A nanobody against a DUF2325 domain, mutation by mutation

The target is a DUF2325 domain-containing protein from Myxococcota: MPPSKSAEPSTVLLLGGKGGLLRHYRDAVEEQGYKLRYFEKRLPSNQRRTLGKVALVVVMVNMMSHALLNQAREAADEGASVVYLKTASVSALRDALSRRA

The starting binder is a nanobody of 122 residues: EVQLQASGGGFVQPGGSLRLSCAASGSIFSFFPMGWFRQAPGKEREFVSAISSKSSGKSYYADSVKGRFTISRDNSKNTVYLQMNSLRAEDTATYYCAPASLRTSDYYYDYWGQGTQVTVSS

Modelled complex:
Amino acid sequence: MPPSKSAEPSTVLLLGGKGGLLRHYRDAVEEQGYKLRYFEKRLPSNQRRTLGKVALVVVMVNMMSHALLNQAREAADEGASVVYLKTASVSALRDALSRRA
Amino acid sequence: EVQLQASGGGFVQPGGSLRLSCAASGSIFSFFPMGWFRQAPGKEREFVSAISSKSSGKSYYADSVKGRFTISRDNSKNTVYLQMNSLRAEDTATYYCAPASLRTSDYYYDYWGQGTQVTVSS
């Protein structure tokens, strides 16, 4: 019997930022053993159902659409683990993840 | 651009009271759940209190301040308040406001604005 894949990486949900940096964001997230789900402008409900277990929500507070702002607010109100970044930089994301579990 | 300005600190005797204010500018950022944090010299910043983004939402407190501090918000003014009563010497710290997560201490914010100094001295 093949071993079960019980160690699927937890998800980092990244909201906002700059879509052109997606590859770099993914690299930073995967360096820490997470998988990335990224939404630049909105999180459609059909995609929301596919998120799985979210370990961390990263919010790029100055690079957010109004739709994402409401979704980020709801997640934070529900007690999700949240990282708030002032900038959309890959280095800020990388630093924040390296300091957190 | 998000700017967070804490104010209302000062010198007070033990048992006294102060009310802190935190104004957000340049965004609707103050609609997020908000928290108060404090840092005494040589110590790590610690959680004090947090409040839901809803005006009638839940509030949370560190055990060390429960029953003495009350957090509130006025979303029409983009302002969060911390009423501090029965102040003690160990409440001496610089107080900061920042967005928060309501049910976990697992948070990070990559910059902090100016804080406001609270000094409780006999």
């Amino acid at each position: 019997m093949p071993p079960s894949k019980s160690a699927e990486p937890s998800t980092v949900l990244l909201l906002g930022g700059k879509g052109g940096l997606l590859r770099h964001y993914r690299d930073a997230v995967e360096e820490q053993g997470y998988k990335l789900r990224y939404f630049e402008k909105r999180l459609p409900s059909n995609q929301r159902r596919t998120l799985g277990k979210v370990a961390l929500v990263v919010v790029m507070v100055n690079m957010m659409s109004h739709a994402l702002l409401n979704q980020a607010r709801e997640a934070a109100d529900e007690g999700a683990s949240v990282v708030y970044l002032k900038t959309a930089s890959v280095s800020a994301l990388r630093d924040a993840l390296s300091r957190r579990a | 651009e998000v700017q967070l300005q804490a104010s209302g600190g000062g010198f007070v005797q033990p048992g006294g009271s102060l009310r802190l204010s935190c104004a957000a500018s340049g965004s609707i950022f103050s609609f997020f759940p908000m928290g108060w944090f404090r840092q005494a010299p040589g110590k790590e910043r610690e959680f004090v209190s947090a409040i839901s983004s809803k005006s009638s939402g839940k509030s949370y407190y560190a055990d060390s301040v429960k029953g003495r501090f009350t957090i509130s918000r006025d979303n029409s003014k983009n302002t969060v308040y911390l009423q501090m009563n029965s102040l003690r010497a160990e409440d001496t710290a610089t107080y900061y406001c920042a967005p928060a997560s309501l049910r976990t201490s697992d948070y990070y914010y990559d910059y902090w604005g100016q804080g406001t100094q609270v000094t409780v001295s006999s």

Residues are numbered sequentially along each chain, not by an antibody scheme. All structures and binding changes here come from computation, not experiment.

The nanobody's CDR3 loop runs alongside a target strand, its backbone pairing with target Tyr84. In CDR1, Phe32 nestles between that strand and a helix, while CDR2 reaches the helix at target Arg73 and Asp77. This design is the first baseline. Each variant is built from the current baseline and compared with it, and its mutations are kept only if it becomes the new one.

What do Pro33→Ile in CDR1, Ser53→Thr in CDR2 and Tyr108→His in CDR3 do together?

Result: Predicted binding is much weaker, with no reliable placement on the target. Pro33 and Ser53 met the target helix at Asp77, and Tyr108 lay against target Val83, Leu85 and Ala96. Any of these changes could be responsible.

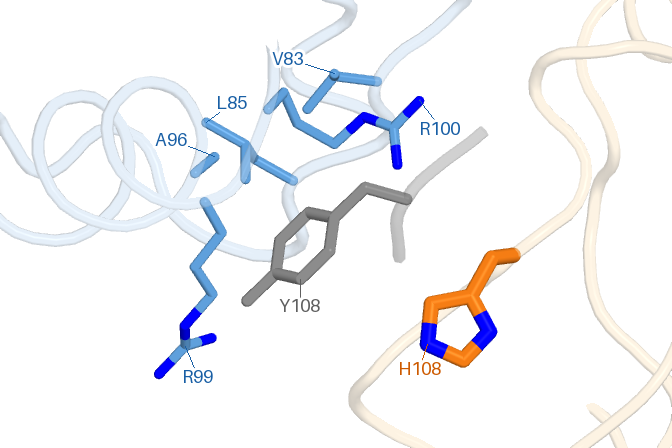
Tyr108→His near target Val83, Leu85 and Ala96, overlaid on the earlier pose, with the old side chain gray, the new orange and target residues blue. In every panel, a dashed line is a polar contact in that particular model; only those that persist from model to model count as bonds in the text.

How does Ser101→Ile in CDR3 fare?

Result: It scores below the baseline, and its position is uncertain. Serine hydrogen-bonded to the backbone of target Ala80. Isoleucine has no hydroxyl and may be too bulky here.

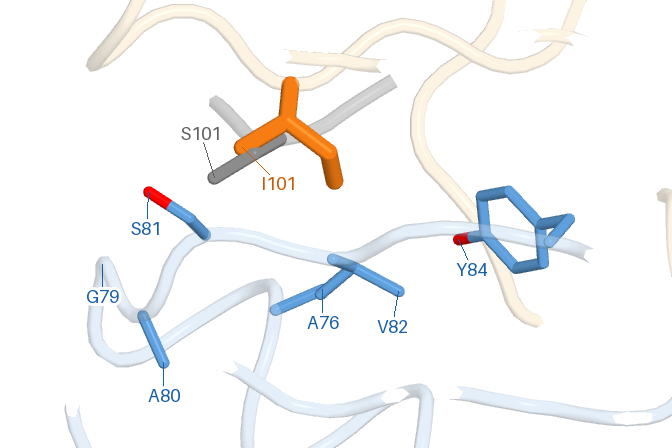
Ser101→Ile beside target Ala80 and Val82.

What about Pro33→Lys in CDR1?

Result: The variant is predicted to bind more weakly and has no dependable pose. Proline rested against target Ala76 and Asp77. Despite the nearby acid, a compact, rigid ring seems to suit this spot better than a long, charged chain.

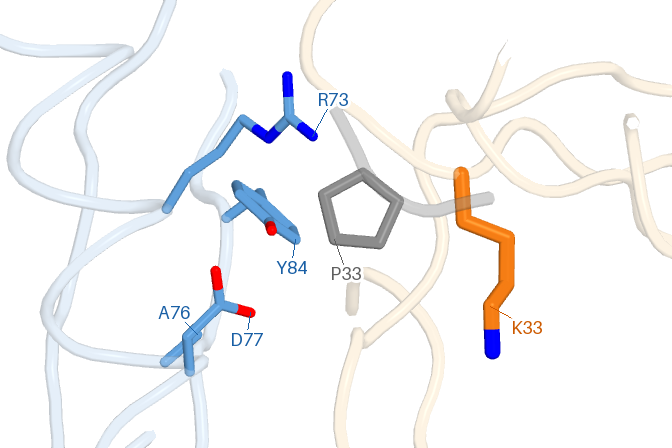
Pro33→Lys near target Ala76 and Asp77.

What follows from Pro99→Lys, Asp106→Met and Asp110→Trp, all in CDR3?

Result: This is expected to be a far weaker binder, and no convincing complex emerges. Pro99 touched target Tyr84, Asp106 formed a salt bridge with target Arg100, and Asp110 hydrogen-bonded to the strand. Methionine cannot keep that salt bridge, though the effects are inseparable.

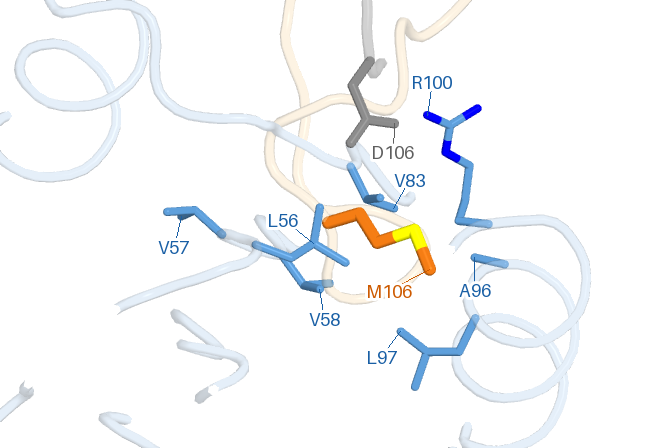
Asp106→Met near target Val83 and Arg100, overlaid on the earlier pose.

How do Phe29→Val in CDR1, Lys58→Thr in CDR2 and Ala100→Val in CDR3 combine?

Result: They are predicted to boost binding greatly, and this becomes the baseline. Position 29 gives up steady contact with target Val61, position 58 has no lasting contact either way, and Val100 keeps the backbone bond to target Tyr84. Binder residues 101 to 103 gain hydrogen bonds to the backbone of target Ala76 and Asp77. CDR3 may be better seated, but no single mutation can be credited.

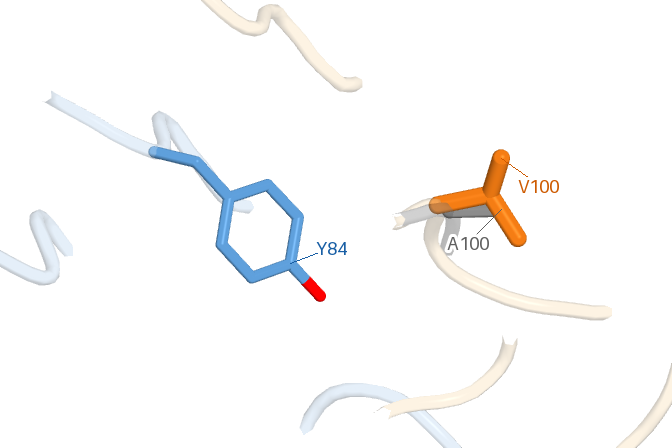
Ala100→Val beside target Tyr84.

What happens with Ser53→Val in CDR2 plus Tyr108→Gln and Asp110→Gly in CDR3?

Result: The variant scores far below the baseline and cannot be placed reliably. Ser53 hydrogen-bonded to target Asp77, while Tyr108 and Asp110 paired with the target strand. Losing their side chains may loosen both regions.

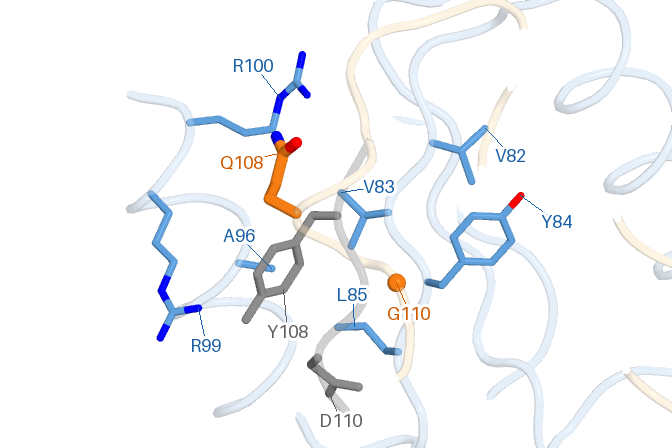
Tyr108→Gln and Asp110→Gly along target Val82 to Leu85, overlaid on the earlier pose.

What does Ser53→Tyr in CDR2 do?

Result: Predicted binding is much weaker, and the pose is in doubt. Serine touched target Arg73 and hydrogen-bonded to target Asp77. With these neighbors, the larger ring apparently fails to replace that arrangement.

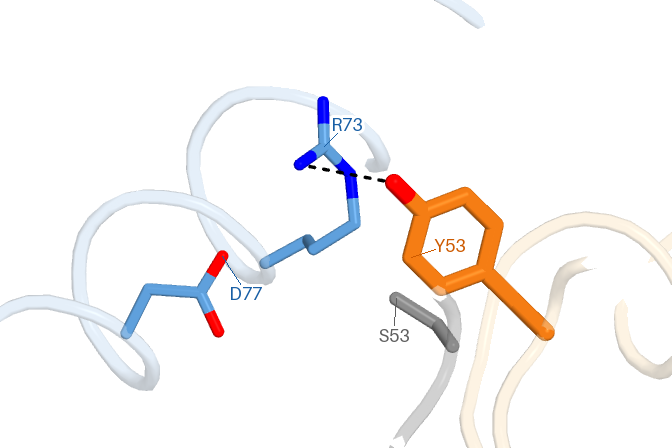
Ser53→Tyr beside target Arg73 and Asp77.

And Tyr109→Asp in CDR3?

Result: It is predicted to diminish binding sharply. Tyrosine leaned on target Tyr84, whereas aspartate forms a salt bridge with target Arg99. Binder Ser101 and Arg103 lose bonds to the helix, suggesting a loop shift that the new charge pair cannot repay.

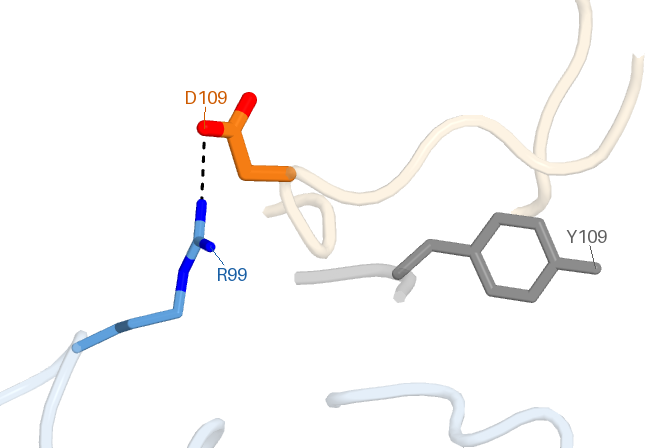
Tyr109→Asp near target Arg99, with the old binder laid onto the new pose.

How does Tyr111→His in CDR3 compare?

Result: The variant is predicted to bind more tightly and becomes the baseline. Histidine keeps tyrosine's contact with target Lys86 and adds a hydrogen bond, plausibly through a ring nitrogen. That seems to outweigh bonds lost to target Asn62 and Arg99.

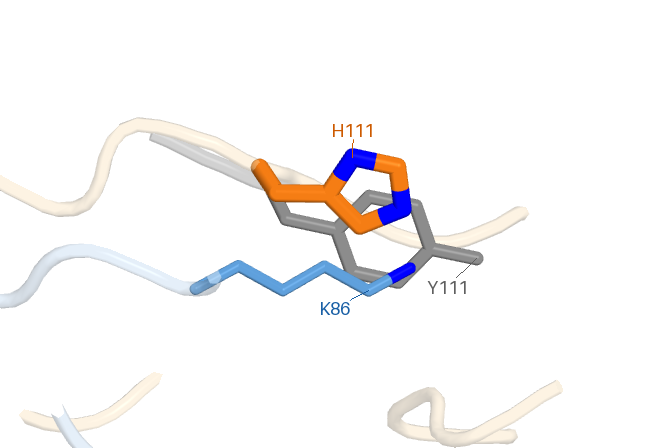
Tyr111→His beside target Lys86.

What comes of Asp110→Glu in CDR3?

Result: Predicted binding is weaker. Aspartate paired with the backbone of target Tyr84 and bonded to that of Lys86, while glutamate merely touches Lys86. The charge is unchanged, so the extra length probably spoils the geometry.

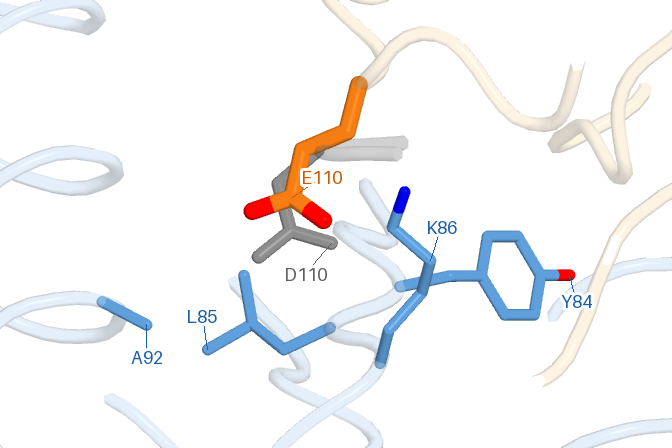
Asp110→Glu near target Tyr84, Leu85 and Lys86.

What about Phe32→Leu in CDR1, Ser52→Ala in CDR2 and Tyr107→Phe in CDR3?

Result: The combination scores below the baseline. Leu32 still meets target Ala72, Arg73 and Tyr84 but no longer reaches Val59 or Leu69. Positions 52 and 107 only graze the target before and after, so an underfilled pocket is the likeliest, though unproven, cause.

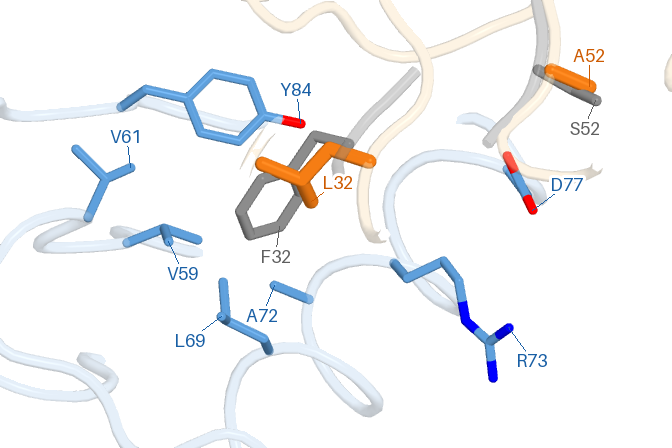
Phe32→Leu and Ser52→Ala with target Val59, Leu69, Asp77 and Tyr84.

How do Ser27→Thr and Phe31→Asp in CDR1 fare with Ser53→Asp in CDR2?

Result: A much weaker binder is expected, with no trustworthy pose. Ser27 hydrogen-bonded to target Asn62, Phe31 covered target Leu69, and Ser53 bonded to target Asp77. The new acids would face a nonpolar side chain and a like charge, both plausibly unfavorable.

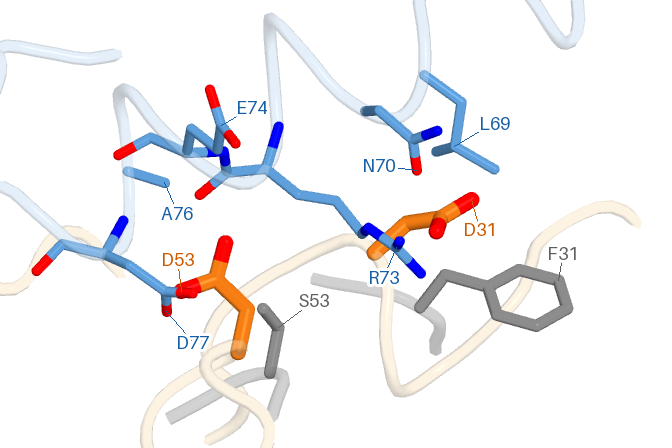
Ser53→Asp and Phe31→Asp near target Leu69 and Asp77, overlaid on the earlier pose.

What do Phe31→Tyr in CDR1, Ser53→Tyr in CDR2 and Arg103→Gly in CDR3 do together?

Result: Predicted binding is stronger, making this the baseline. Tyr31 stays on target Leu69 and adds a backbone bond to target Arg73. Tyr53 keeps the backbone bond to target Asp77 and gains a hydrogen bond to target Glu74, while binder Ser52 now bonds to Asp77. Gly103 gives up arginine's contact with target Glu78. Since Ser53→Tyr alone scored poorly on an earlier baseline, its value appears to depend on the surrounding sequence.

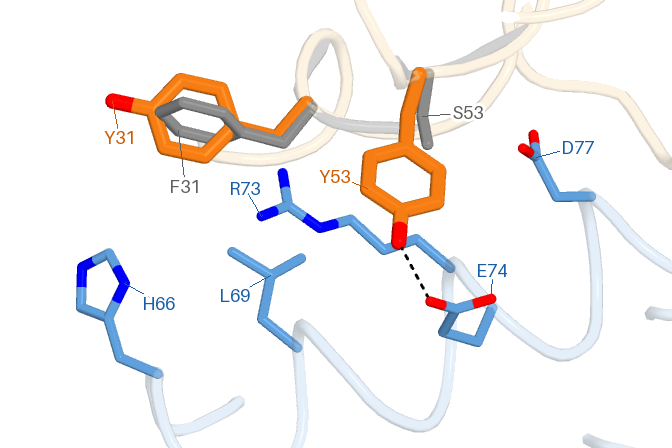
Ser53→Tyr and Phe31→Tyr with target Leu69, Arg73, Glu74 and Asp77.

What follows from Lys54→Asn in CDR2 with Leu102→His and Asp106→Leu in CDR3?

Result: The variant is predicted to bind far more weakly, and its placement is unresolved. Lys54 and Asp106 formed salt bridges with target Glu74 and Arg100, respectively, and Leu102 touched target Asp77. Removing those charges may explain the drop.

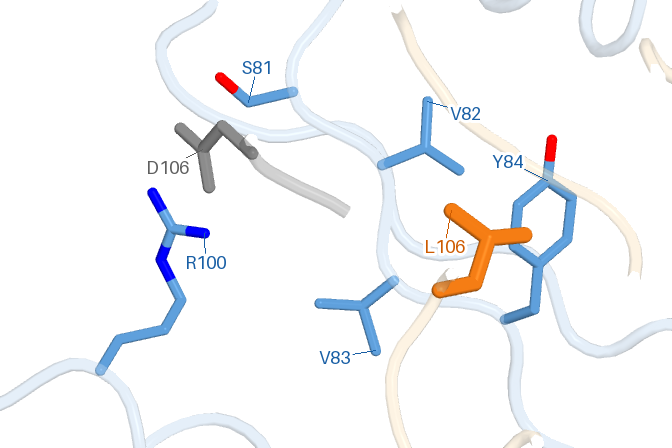
Asp106→Leu near target Ser81 and Arg100, overlaid on the earlier pose.

How does Tyr109→Lys in CDR3 fare?

Result: It scores far below the baseline, without a credible pose. Tyrosine lay against target Tyr84. As both charged replacements do badly, the aromatic ring probably matters here.

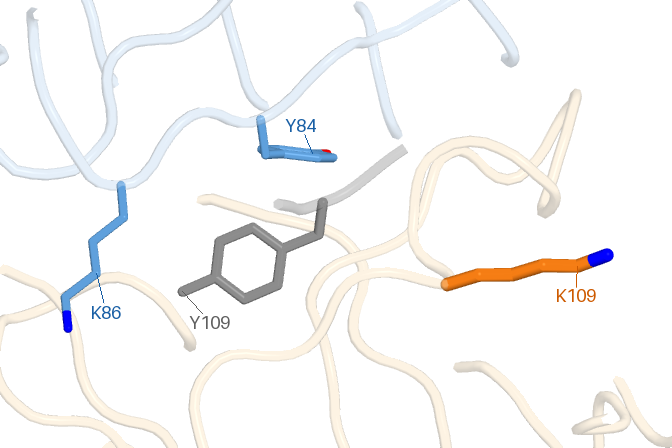
Tyr109→Lys near target Tyr84 and Lys86, overlaid on the earlier pose.

What about Lys54→Arg in CDR2 with Pro99→Val and Ser101→Thr in CDR3?

Result: Predicted binding is much weaker, and no firm pose is found. Lys54 paired with target Glu74, Pro99 touched target Tyr84, and Ser101 bonded to the backbone of target Ala76 and Ala80. Charge and hydroxyl are retained, so added bulk or lost proline rigidity may be the cause.

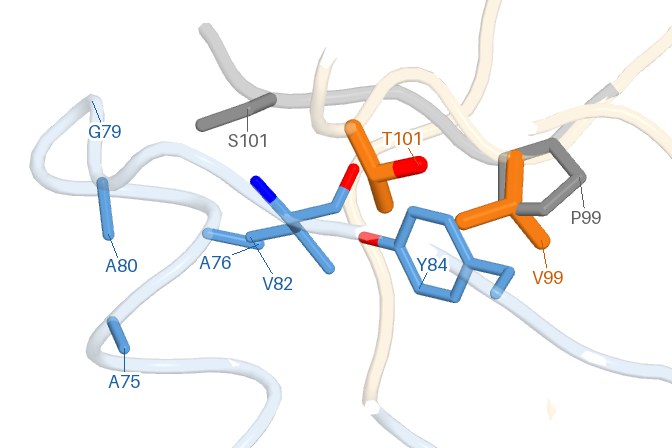
Ser101→Thr and Pro99→Val near target Ala76, Ala80 and Tyr84, overlaid on the earlier pose.

What does Asp110→Gly in CDR3 do alone?

Result: This is expected to be a far weaker binder. Glycine keeps none of aspartate's contacts with target Tyr84, Leu85 and Lys86. Even the backbone pairing goes, suggesting that the side chain holds this stretch in place.

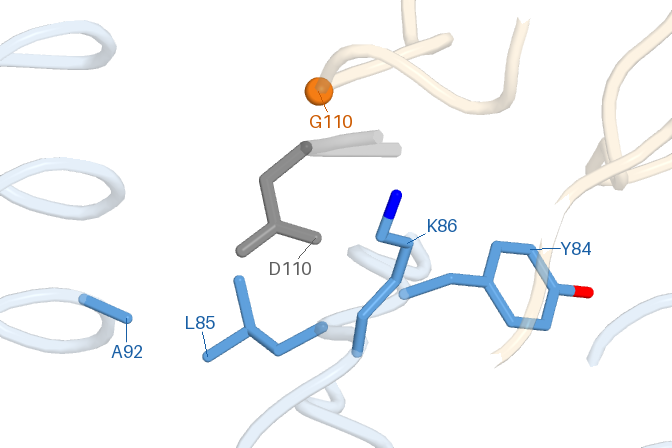
Asp110→Gly near target Tyr84, Leu85 and Lys86.

How do Tyr31→Gly in CDR1, Ser52→Lys in CDR2 and Tyr108→Asn in CDR3 combine?

Result: They are predicted to diminish binding greatly, leaving the pose uncertain. Tyr31 covered target Leu69, Ser52 bonded to target Asp77, and Tyr108 spanned target Val83, Ala96 and Arg99. Losing the rings probably sacrifices much buried surface.

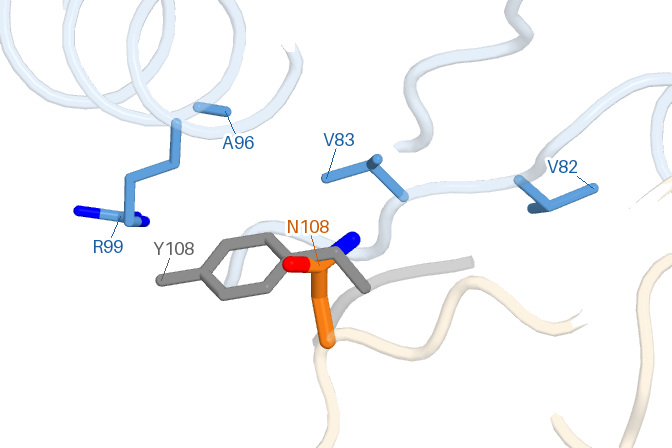
Tyr108→Asn near target Val83, Ala96 and Arg99.

What happens with Val29→Phe in CDR1, Tyr53→Ser in CDR2 and Val100→Gly in CDR3?

Result: The variant scores far below the baseline. Val29 touches target Val61 in this baseline, but phenylalanine makes no lasting contact. Ser53 bonds to target Asp77 yet loses Glu74. Gly100 keeps the backbone bond to target Tyr84 but may loosen the loop. Their shares of the loss are unknown.

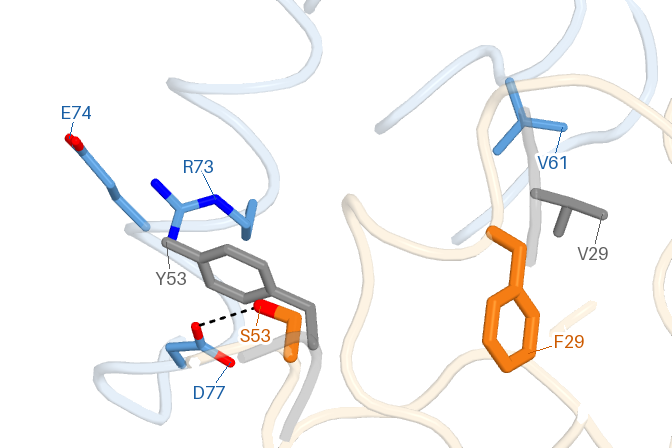
Tyr53→Ser and Val29→Phe with target Val61, Glu74 and Asp77.

The best design overall carries Phe29→Val, Phe31→Tyr, Ser53→Tyr, Lys58→Thr, Ala100→Val, Arg103→Gly and Tyr111→His. It is predicted to bind far more tightly than the start, and its modelled interface is confident.

Its sequence is: EVQLQASGGGFVQPGGSLRLSCAASGSIVSYFPMGWFRQAPGKEREFVSAISYKSSGTSYYADSVKGRFTISRDNSKNTVYLQMNSLRAEDTATYYCAPVSLGTSDYYYDHWGQGTQVTVSS

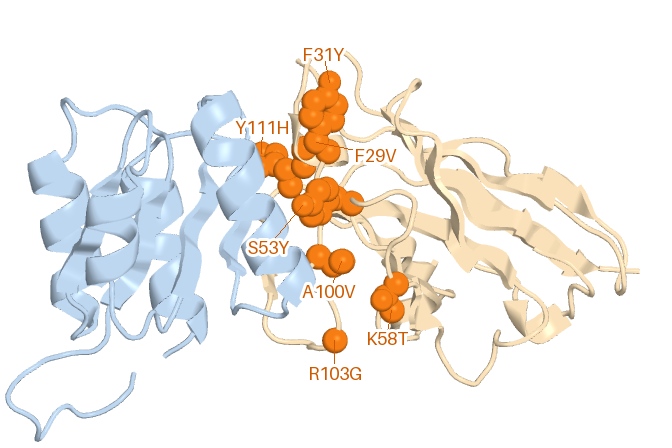
The final complex, with the target pale blue, the binder pale orange and side chains that differ from the start as orange spheres.

What does this target want from a binder?

The predictions favor a CDR3 that pairs with the target strand from Val82 to Lys86. Single mutations support a short acid at binder position 110, an aromatic ring at 109, histidine at 111 facing target Lys86, and a small hydroxyl side chain at 101. Against the helix, they favor proline over lysine at 33.

Evidence from combined mutations is less certain. It favors binder Phe32 filling the pocket by target Val59 and Leu69, aromatic rings at 31 and 108, Pro99, valines at 29 and 100, and Asp106 and Lys54 opposite target Arg100 and Glu74. Tyr53 is favored only in context, having arrived successfully alongside Tyr31 and Gly103.

The predictions argue against lengthening or removing the side chain of binder Asp110, putting a charge at 109 or adding bulk at 101. A new salt bridge is unlikely to help if it disturbs the fit of CDR3.